The target is small ribosomal subunit protein bS6 from the Patescibacteria group.

Target sequence: MIYSQSDMKYELITVLPGDTTPAKKKSATAKIEKIVNILEGKIDKVNDWGKKELAYPIKKNNSGVFLIFDLELSAKAAKELLSKLRIEEELIRHLLIKQR

Starting nanobody, numbered sequentially along the chain: QVQLQESGGGLVQAGGSLRLSCAASGNISSIESIGWYRQAPGKEREFVAGIWLGVFVAADSVKGRFTISRDNAKNTVYLQMNSLKPEDTAVYYCAALPEGEIDYYWGQGTQVTVSS

Folding the sequences together gives this model.
């Protein structure tokens, strides 16, 4: 049993290219869920905020699809998640935010 | 390192409006994300609206009623709340994330009470 008293709530904001299809969105969601599960985290909720126009291009994209994950992670898992997401080429941006 | 000061809360009748302000000070040159969360008694804190990399984002529950804006010269973010409902009653918190950090800096909160 992992020491759960150190788990904290996080919000992971992910941005996919604006032309992302529903199939690619589902695949990206599943991949992130797998990473979180491997890190022994918990996914409380996944929110699909849809396509948003970007104020400036990101990796030549003028729009992005925003997926928001409500997570419970240890501090170590949060750092490892960031490391794994940094090399995820399907994400044009991500932001992990500690809640509290 | 970053301090947030909320203002503008108060008591208002349903259908009314309020404008909340969040002024950031300290090491503010790299704030990447800033926005508003709220927490009603007995409920979890929830996202309301924010600015992430210049993108304005709002929760579905407040779309069309709440507008967020930013005055970069004053390092201040505003939440304009229109058509207020009793269910909008909550403590509203400003939260900011500087570039390269993973923890929000939180304000002290400001109470918004909407009476019917």
């Amino acid at each position: 049993m992992i020491y759960s008293q150190s788990d904290m709530k996080y919000e992971l904001i992910t941005v996919l290219p604006g032309d992302t299809t529903p199939a690619k969105k589902k695949s990206a969601t599943a991949k992130i869920e797998k990473i979180v599960n491997i890190l022994e985290g918990k996914i409380d909720k996944v929110n699909d905020w849809g396509k948003k126009e970007l104020a400036y291009p990101i990796k030549k994209n003028n729009s992005g699809v925003f997926l928001i994950f409500d997570l419970e992670l240890s501090a170590k898992a949060a750092k490892e998640l960031l490391s794994k997401l940094r090399i995820e080429e399907e994400l044009i941006r991500h932001l992990l935010i500690k809640q509290r | 390192q970053v301090q947030l000061q909320e203002s503008g809360g108060g008591l208002v009748q349903a259908g009314g409006s309020l404008r909340l302000s969040c002024a950031a000070s300290g090491n503010i040159s790299s704030i990447e994300s800033i926005g508003w969360y709220r927490q009603a008694p007995g409920k979890e804190r929830e996202f309301v609206a924010g600015i992430w990399l210049g993108v304005f984002v709002a929760a579905d529950s407040v779309k069309g009623r709440f507008t967020i804006s930013r005055d970069n010269a004053k390092n201040t973010v505003y939440l304009q709340m229109n058509s207020l409902k009793p269910e909008d009653t909550a403590v509203y918190y400003c939260a900011a994330l500087p570039e390269g950090e993973i923890d929000y800096y939180w304000g002290q909160g400001t109470q918004v009470t909407v009476s019917s």

All structures here, and every gain, loss or neutral effect on binding, come from computation rather than measurement.

What happens when the binder's CDR2 receives W52Y+G54W?

Result: Predicted binding is reduced. Neither this design nor the starting one can be placed reliably on the target, so contacts offer no explanation. The starting design remains the parent sequence, the best so far and the one that receives the next edits.

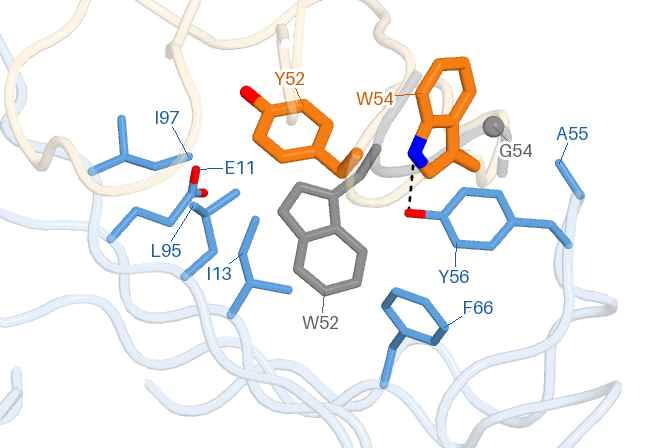
W52Y+G54W near target E11, I13, A55 and Y56, with old side chains gray, new ones orange and target residues blue. Each close-up shows one of several predicted models, with close polar atoms joined by dashes; the text counts only contacts that most of the models share.

How does S33D+I102T, in CDR1 and CDR3, fare?

Result: The calculation disfavors it. The binder still has no dependable position on the target, and the effects of the added negative charge and the smaller, more polar threonine cannot be separated. Both edits are dropped.

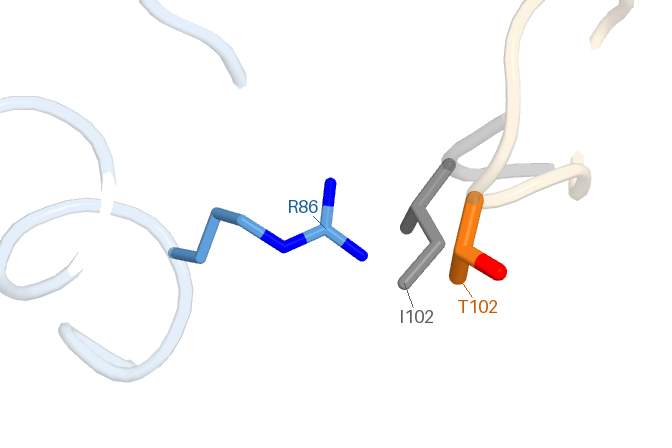
I102T with target R86, the old binder laid onto the new pose.

What does W52K+L53A do in CDR2?

Result: Predicted binding is improved, and a credible pose appears. Binder K52 forms a salt bridge with target E11 and lies against I13, while binder A53 meets target R93. Lysine suits this spot, offering a charged tip to the glutamate and a hydrocarbon stem to the isoleucine. The edits arrive together, so their shares of the gain are unknown. Both enter the parent sequence.

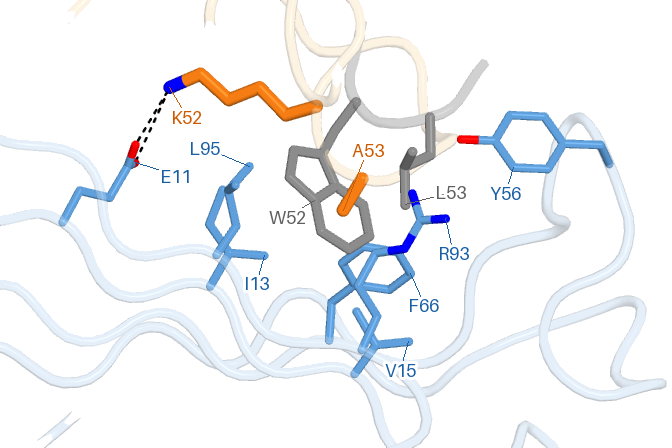
W52K+L53A with target E11, I13, R93 and L95.

What follows from L97N in CDR3?

Result: Predicted binding is reduced. Binder L97 rests against L95 and I97, nonpolar residues on a target strand, and with asparagine the pose becomes uncertain. A polar amide is probably a poor partner for this greasy patch, and leucine stays.

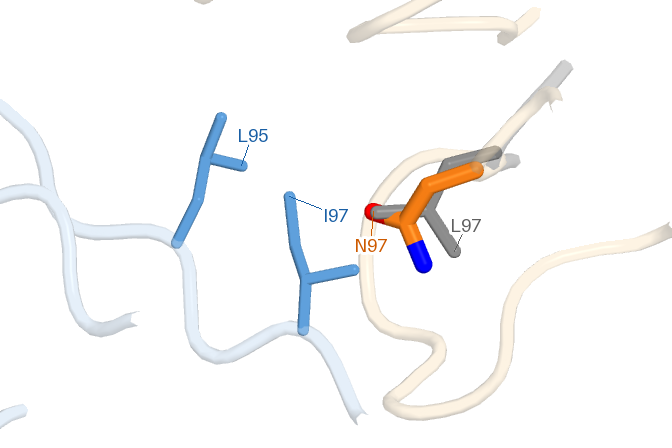
L97N beside target L95 and I97.

How does the calculation treat E32L in CDR1?

Result: It favors the edit. Binder E32 makes a salt bridge with target R93 and touches L95; leucine gives up the bridge but contacts both residues. An exposed ion pair can be worth little in water, and nonpolar contact with L95 and the arginine's stem may be worth more. L32 joins the parent sequence.

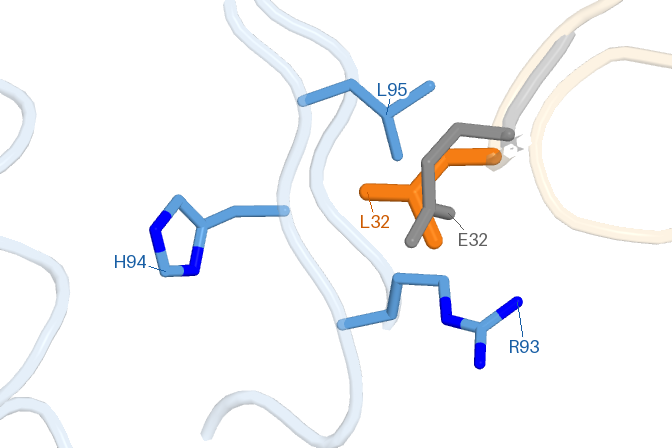
E32L next to target R93, H94 and L95.

What if A53L returns leucine to this CDR2 position?

Result: Predicted binding is reduced. Binder A53 now touches target R93 and L95, and leucine keeps these while also reaching I13. The added contact brings no benefit, perhaps because the space suits a small side chain. Alanine is retained.

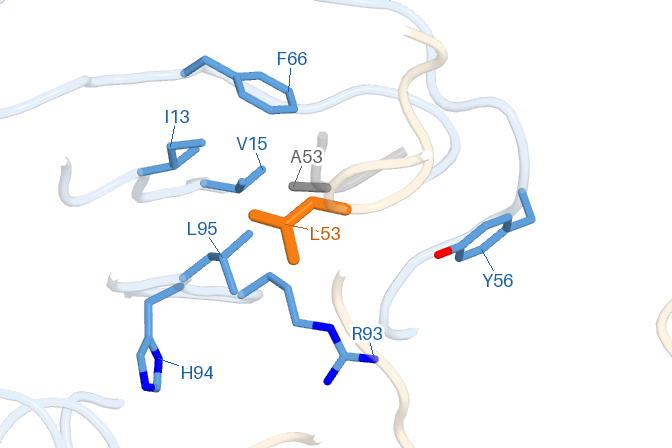
A53L among target I13, R93 and L95.

What comes of S33L+I102L, in CDR1 and CDR3?

Result: The pair is disfavored by the calculation. Binder S33 only grazes target L95, whereas L33 lies against L95 and I97. Binder I102 contacts target L96 and makes a backbone hydrogen bond with K98; L102 keeps L96 and adds A78, K79 and L82, but loses that bond. The lost bond could outweigh the new contacts, though either edit may be responsible. Neither is kept.

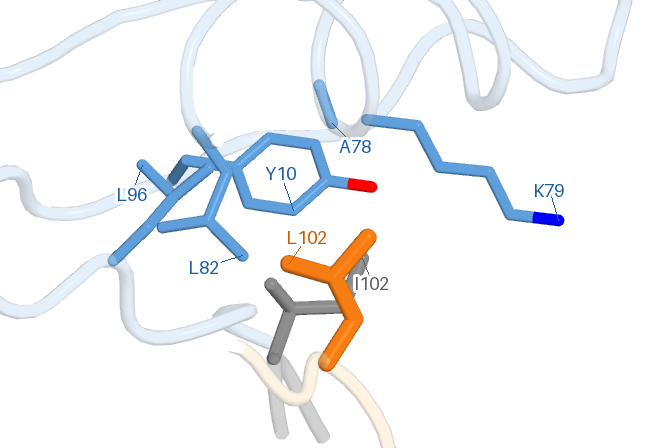
I102L with target A78, K79, L82 and L96.

What is the effect of A53L+F56I+I102T, across CDR2 and CDR3?

Result: Predicted binding is greatly reduced. In the parent sequence, A53 meets target R93 and L95, F56 meets target A55, and I102 engages target L96 and K98. After the edits, the binder cannot be placed with confidence. A53L is already unfavorable alone, but the further loss cannot be divided between the other edits. All are discarded.

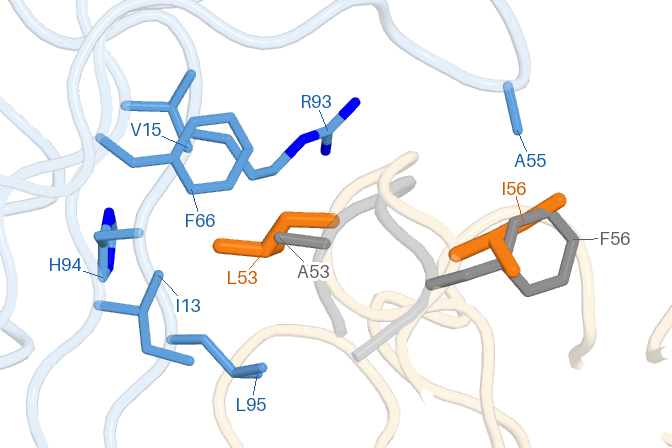
A53L+F56I near target I13, A55, R93 and L95.

What happens with G54F in CDR2?

Result: The calculation strongly disfavors it. Binder G54 makes a backbone hydrogen bond with A55 in a target loop, and phenylalanine leaves no reliable pose. Glycine permits close approach and backbone angles that other residues adopt with difficulty, either of which may matter here. It stays.

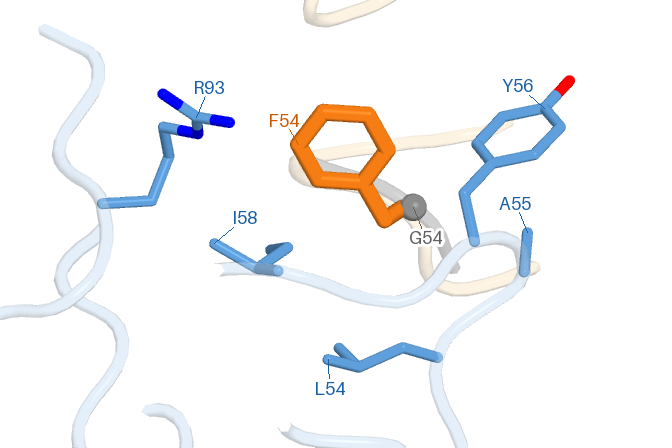
G54F beside target L54, A55, Y56 and I58.

How does K52E+G54L, also in CDR2, perform?

Result: Predicted binding is sharply reduced, and the pose is no longer trustworthy. Glutamate replaces the lysine that pairs with target E11, presumably turning attraction into repulsion. Leucine replaces the glycine that bonds to target A55. Either could account for the loss, and the parent sequence stands.

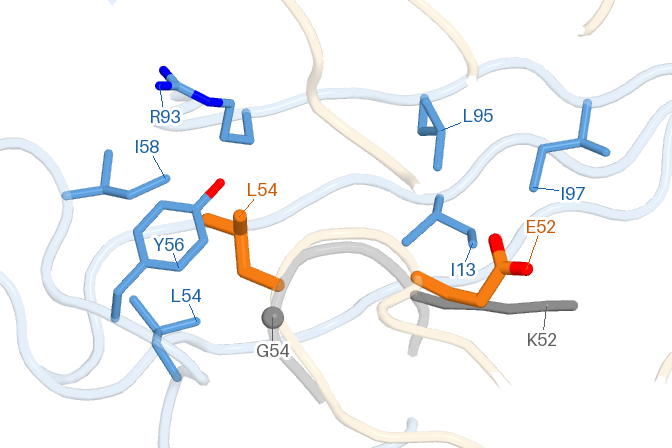
K52E+G54L with target I13, L54, Y56 and R93.

What does L32I+Y104M change, in CDR1 and CDR3?

Result: Predicted binding is essentially unchanged. Binder I32 keeps leucine's contact with target L95 but loses R93, and M104 touches target I97 as tyrosine does. Elsewhere, binder I102 picks up target Y10, A78 and K79. These exchanges of largely nonpolar side chains seem to rearrange contacts without net benefit, and they are not adopted.

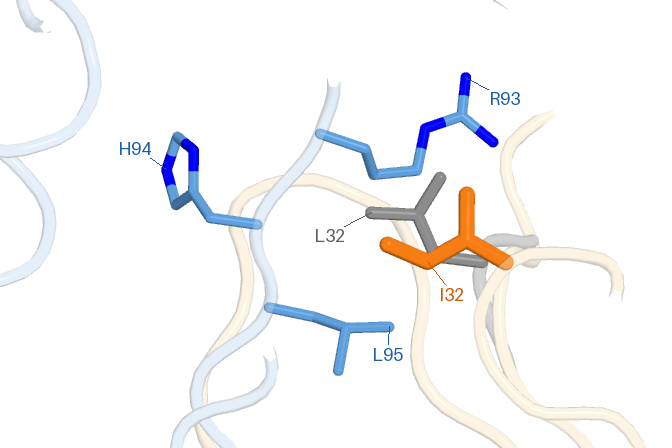
L32I near target R93, H94 and L95.

Where does G54V+I102P, in CDR2 and CDR3, lead?

Result: Predicted binding is reduced by a wide margin, with no convincing pose. Both original residues make backbone hydrogen bonds, binder G54 to target A55 and binder I102 to target K98. Valine adds branching where glycine has no side chain, and proline restricts the backbone and lacks an amide hydrogen to donate. Both are plausible causes, and both are dropped.

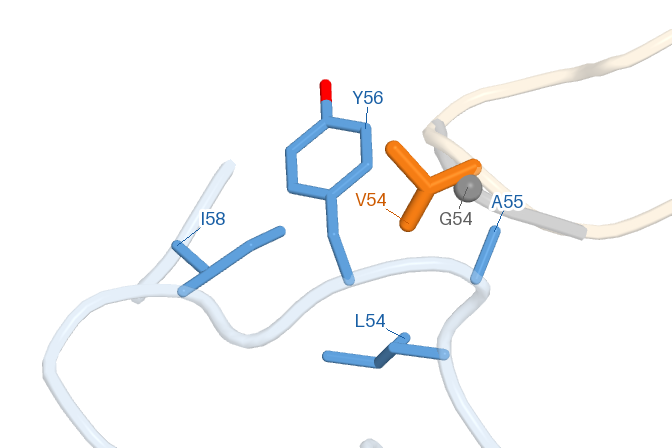
G54V with target L54, A55, Y56 and I58.

What does V55E do in CDR2?

Result: The edit is disfavored by the calculation. Binder V55 lies against target K52 and F66, and glutamate touches the same residues without forming a salt bridge to the lysine. An unpaired charge beside an aromatic ring likely pays a price for shedding water. Valine remains.

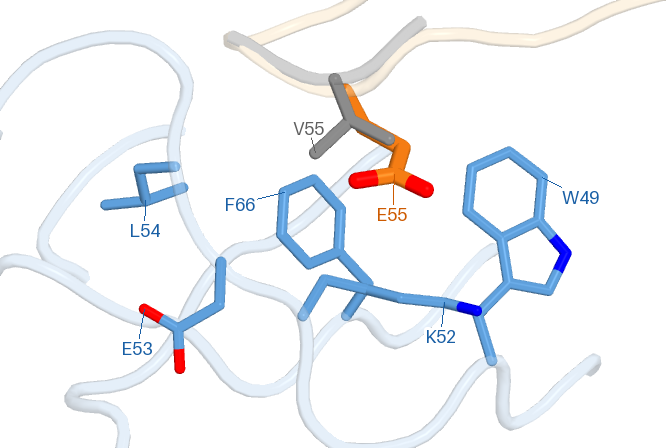
V55E near target W49, K52 and F66.

How does L32V fare in CDR1?

Result: Predicted binding is about unchanged. Valine contacts target R93 and L95 just as leucine does. Together with the isoleucine design, this suggests that nonpolar character matters more here than exact shape. The parent sequence keeps L32.

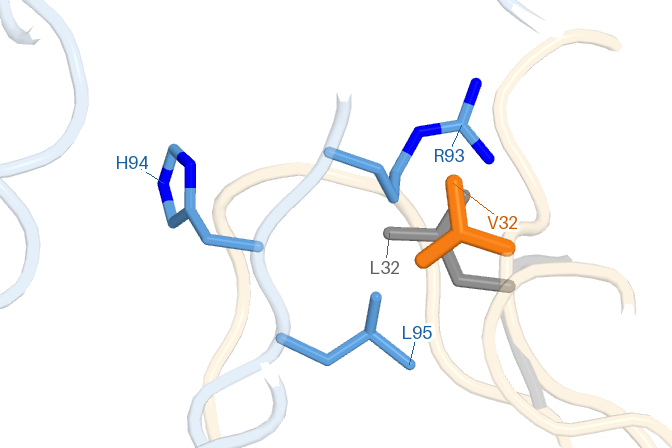
L32V beside target R93, H94 and L95.

What follows from A53I in CDR2?

Result: Predicted binding is reduced. Like leucine, isoleucine adds target I13 to alanine's contacts with R93 and L95. This time the neighboring binder G54 also loses its backbone hydrogen bond with target A55. Both larger residues fare worse than alanine, suggesting that bulk here disturbs how the loop sits. A53 stays.

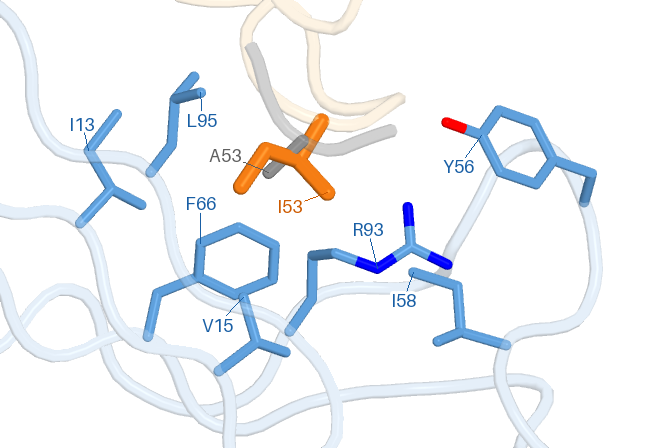
A53I among target I13, Y56, R93 and L95.

What happens with S33R+L97R, in CDR1 and CDR3?

Result: The calculation heavily disfavors the pair. Binder S33 brushes target L95 and binder L97 covers target L95 and I97; with the arginines, the placement becomes unreliable. Long, charged side chains probably suit this nonpolar surface badly, in line with L97N, although neither arginine is tested alone. Neither is carried forward.

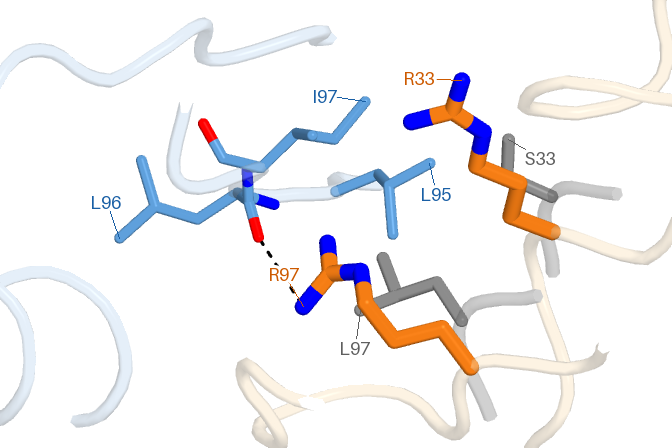
S33R+L97R with target L95, L96 and I97.

What is the effect of V55L in CDR2?

Result: Predicted binding is improved. Leucine preserves valine's contacts with target K52 and F66 and extends to W49. Given the result with glutamate, this site appears to reward a nonpolar side chain long enough to reach both aromatic rings. L55 enters the parent sequence.

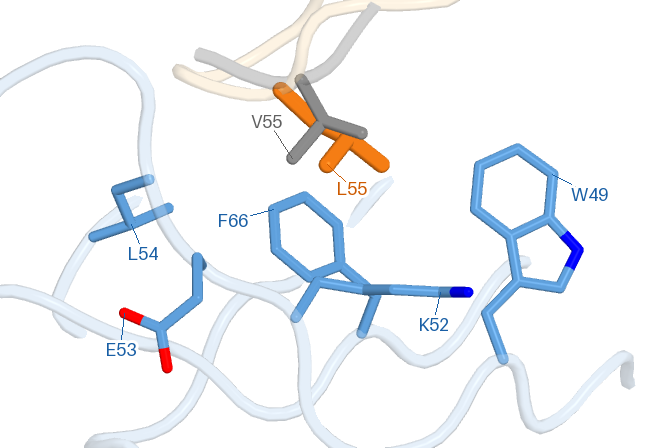
V55L with target W49, K52 and F66.

How does L97V perform in CDR3?

Result: It is favored by the calculation. Valine touches target L95 and I97 as leucine does, and binder framework residue R70 gains contact with target Y56. The local contacts do not explain the gain, though a shorter side chain that is still nonpolar may let the binder settle differently. V97 is carried forward.

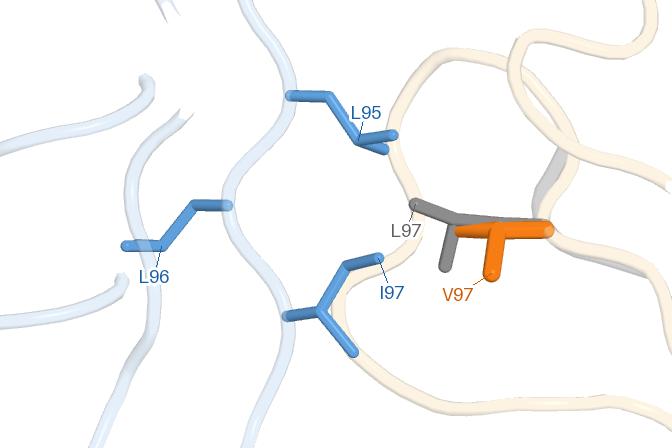
L97V beside target L95, L96 and I97.

What comes of S33G+I102T+Y104H, in CDR1 and CDR3?

Result: Predicted binding is improved. Binder G33, like serine, only skims target L95. Binder T102 keeps the contact with target L96 and the backbone hydrogen bond with K98, and adds Y10. Binder H104 lightly brushes target I97 and K98, where tyrosine rested against I97. Elsewhere, binder K52 gains target I97 and binder V57 gains target W49.

The smaller side chains may allow a closer fit, but no single edit can be credited. I102T also appears in earlier disfavored designs, so those losses did not rule it out in other company. All three edits are kept.

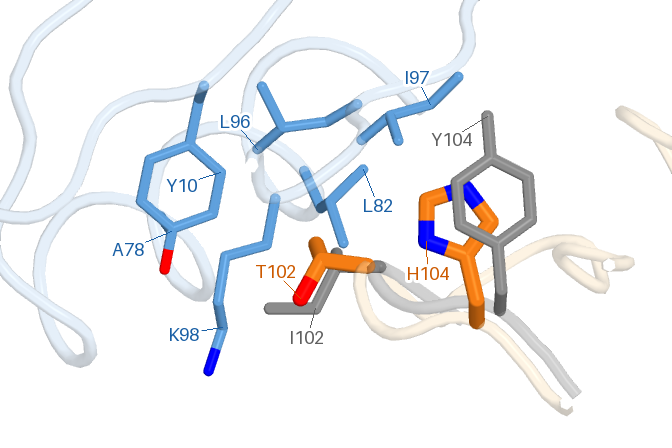
I102T+Y104H with target Y10, L96, I97 and K98.

This design is the best overall, with a confidently modelled interface and predicted binding greatly improved over the start. It carries E32L+S33G+W52K+L53A+V55L+L97V+I102T+Y104H.

Final sequence: QVQLQESGGGLVQAGGSLRLSCAASGNISSILGIGWYRQAPGKEREFVAGIKAGLFVAADSVKGRFTISRDNAKNTVYLQMNSLKPEDTAVYYCAAVPEGETDHYWGQGTQVTVSS

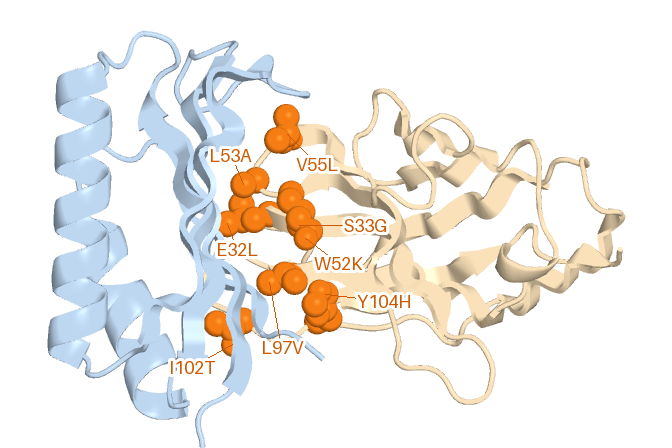
The whole final complex, with the target pale blue, the binder pale orange and side chains that differ from the start as orange spheres.

What, then, does this target want from a binder? The predictions favor nonpolar cover for the strand bearing target R93, L95 and I97. Binder position 32 does about equally well with leucine or valine, and position 97 does best with valine among the residues tried. Charges have partners at specific sites: binder K52 pairs with target E11, and binder D103 with target K98.

In CDR2, the predictions favor a small alanine at 53, glycine at 54 for the backbone bond to target A55, and leucine at 55 against target W49, K52 and F66. Binder F56, V57 and R70 add contacts with target A55, W49 and Y56, respectively. In CDR3, the favored designs keep the backbone bond from position 102 to target K98, with isoleucine or threonine lying against L96.

The calculations argue against bulk at binder positions 53 and 54, glutamate at 55 and a polar side chain at 97. Acid at 52, proline at 102 and large residues at 33 are also suspect, though tested only in combinations. Extra contacts alone do not ensure better predicted binding: the favored designs match the chemistry of each patch while keeping the backbone hydrogen bonds intact.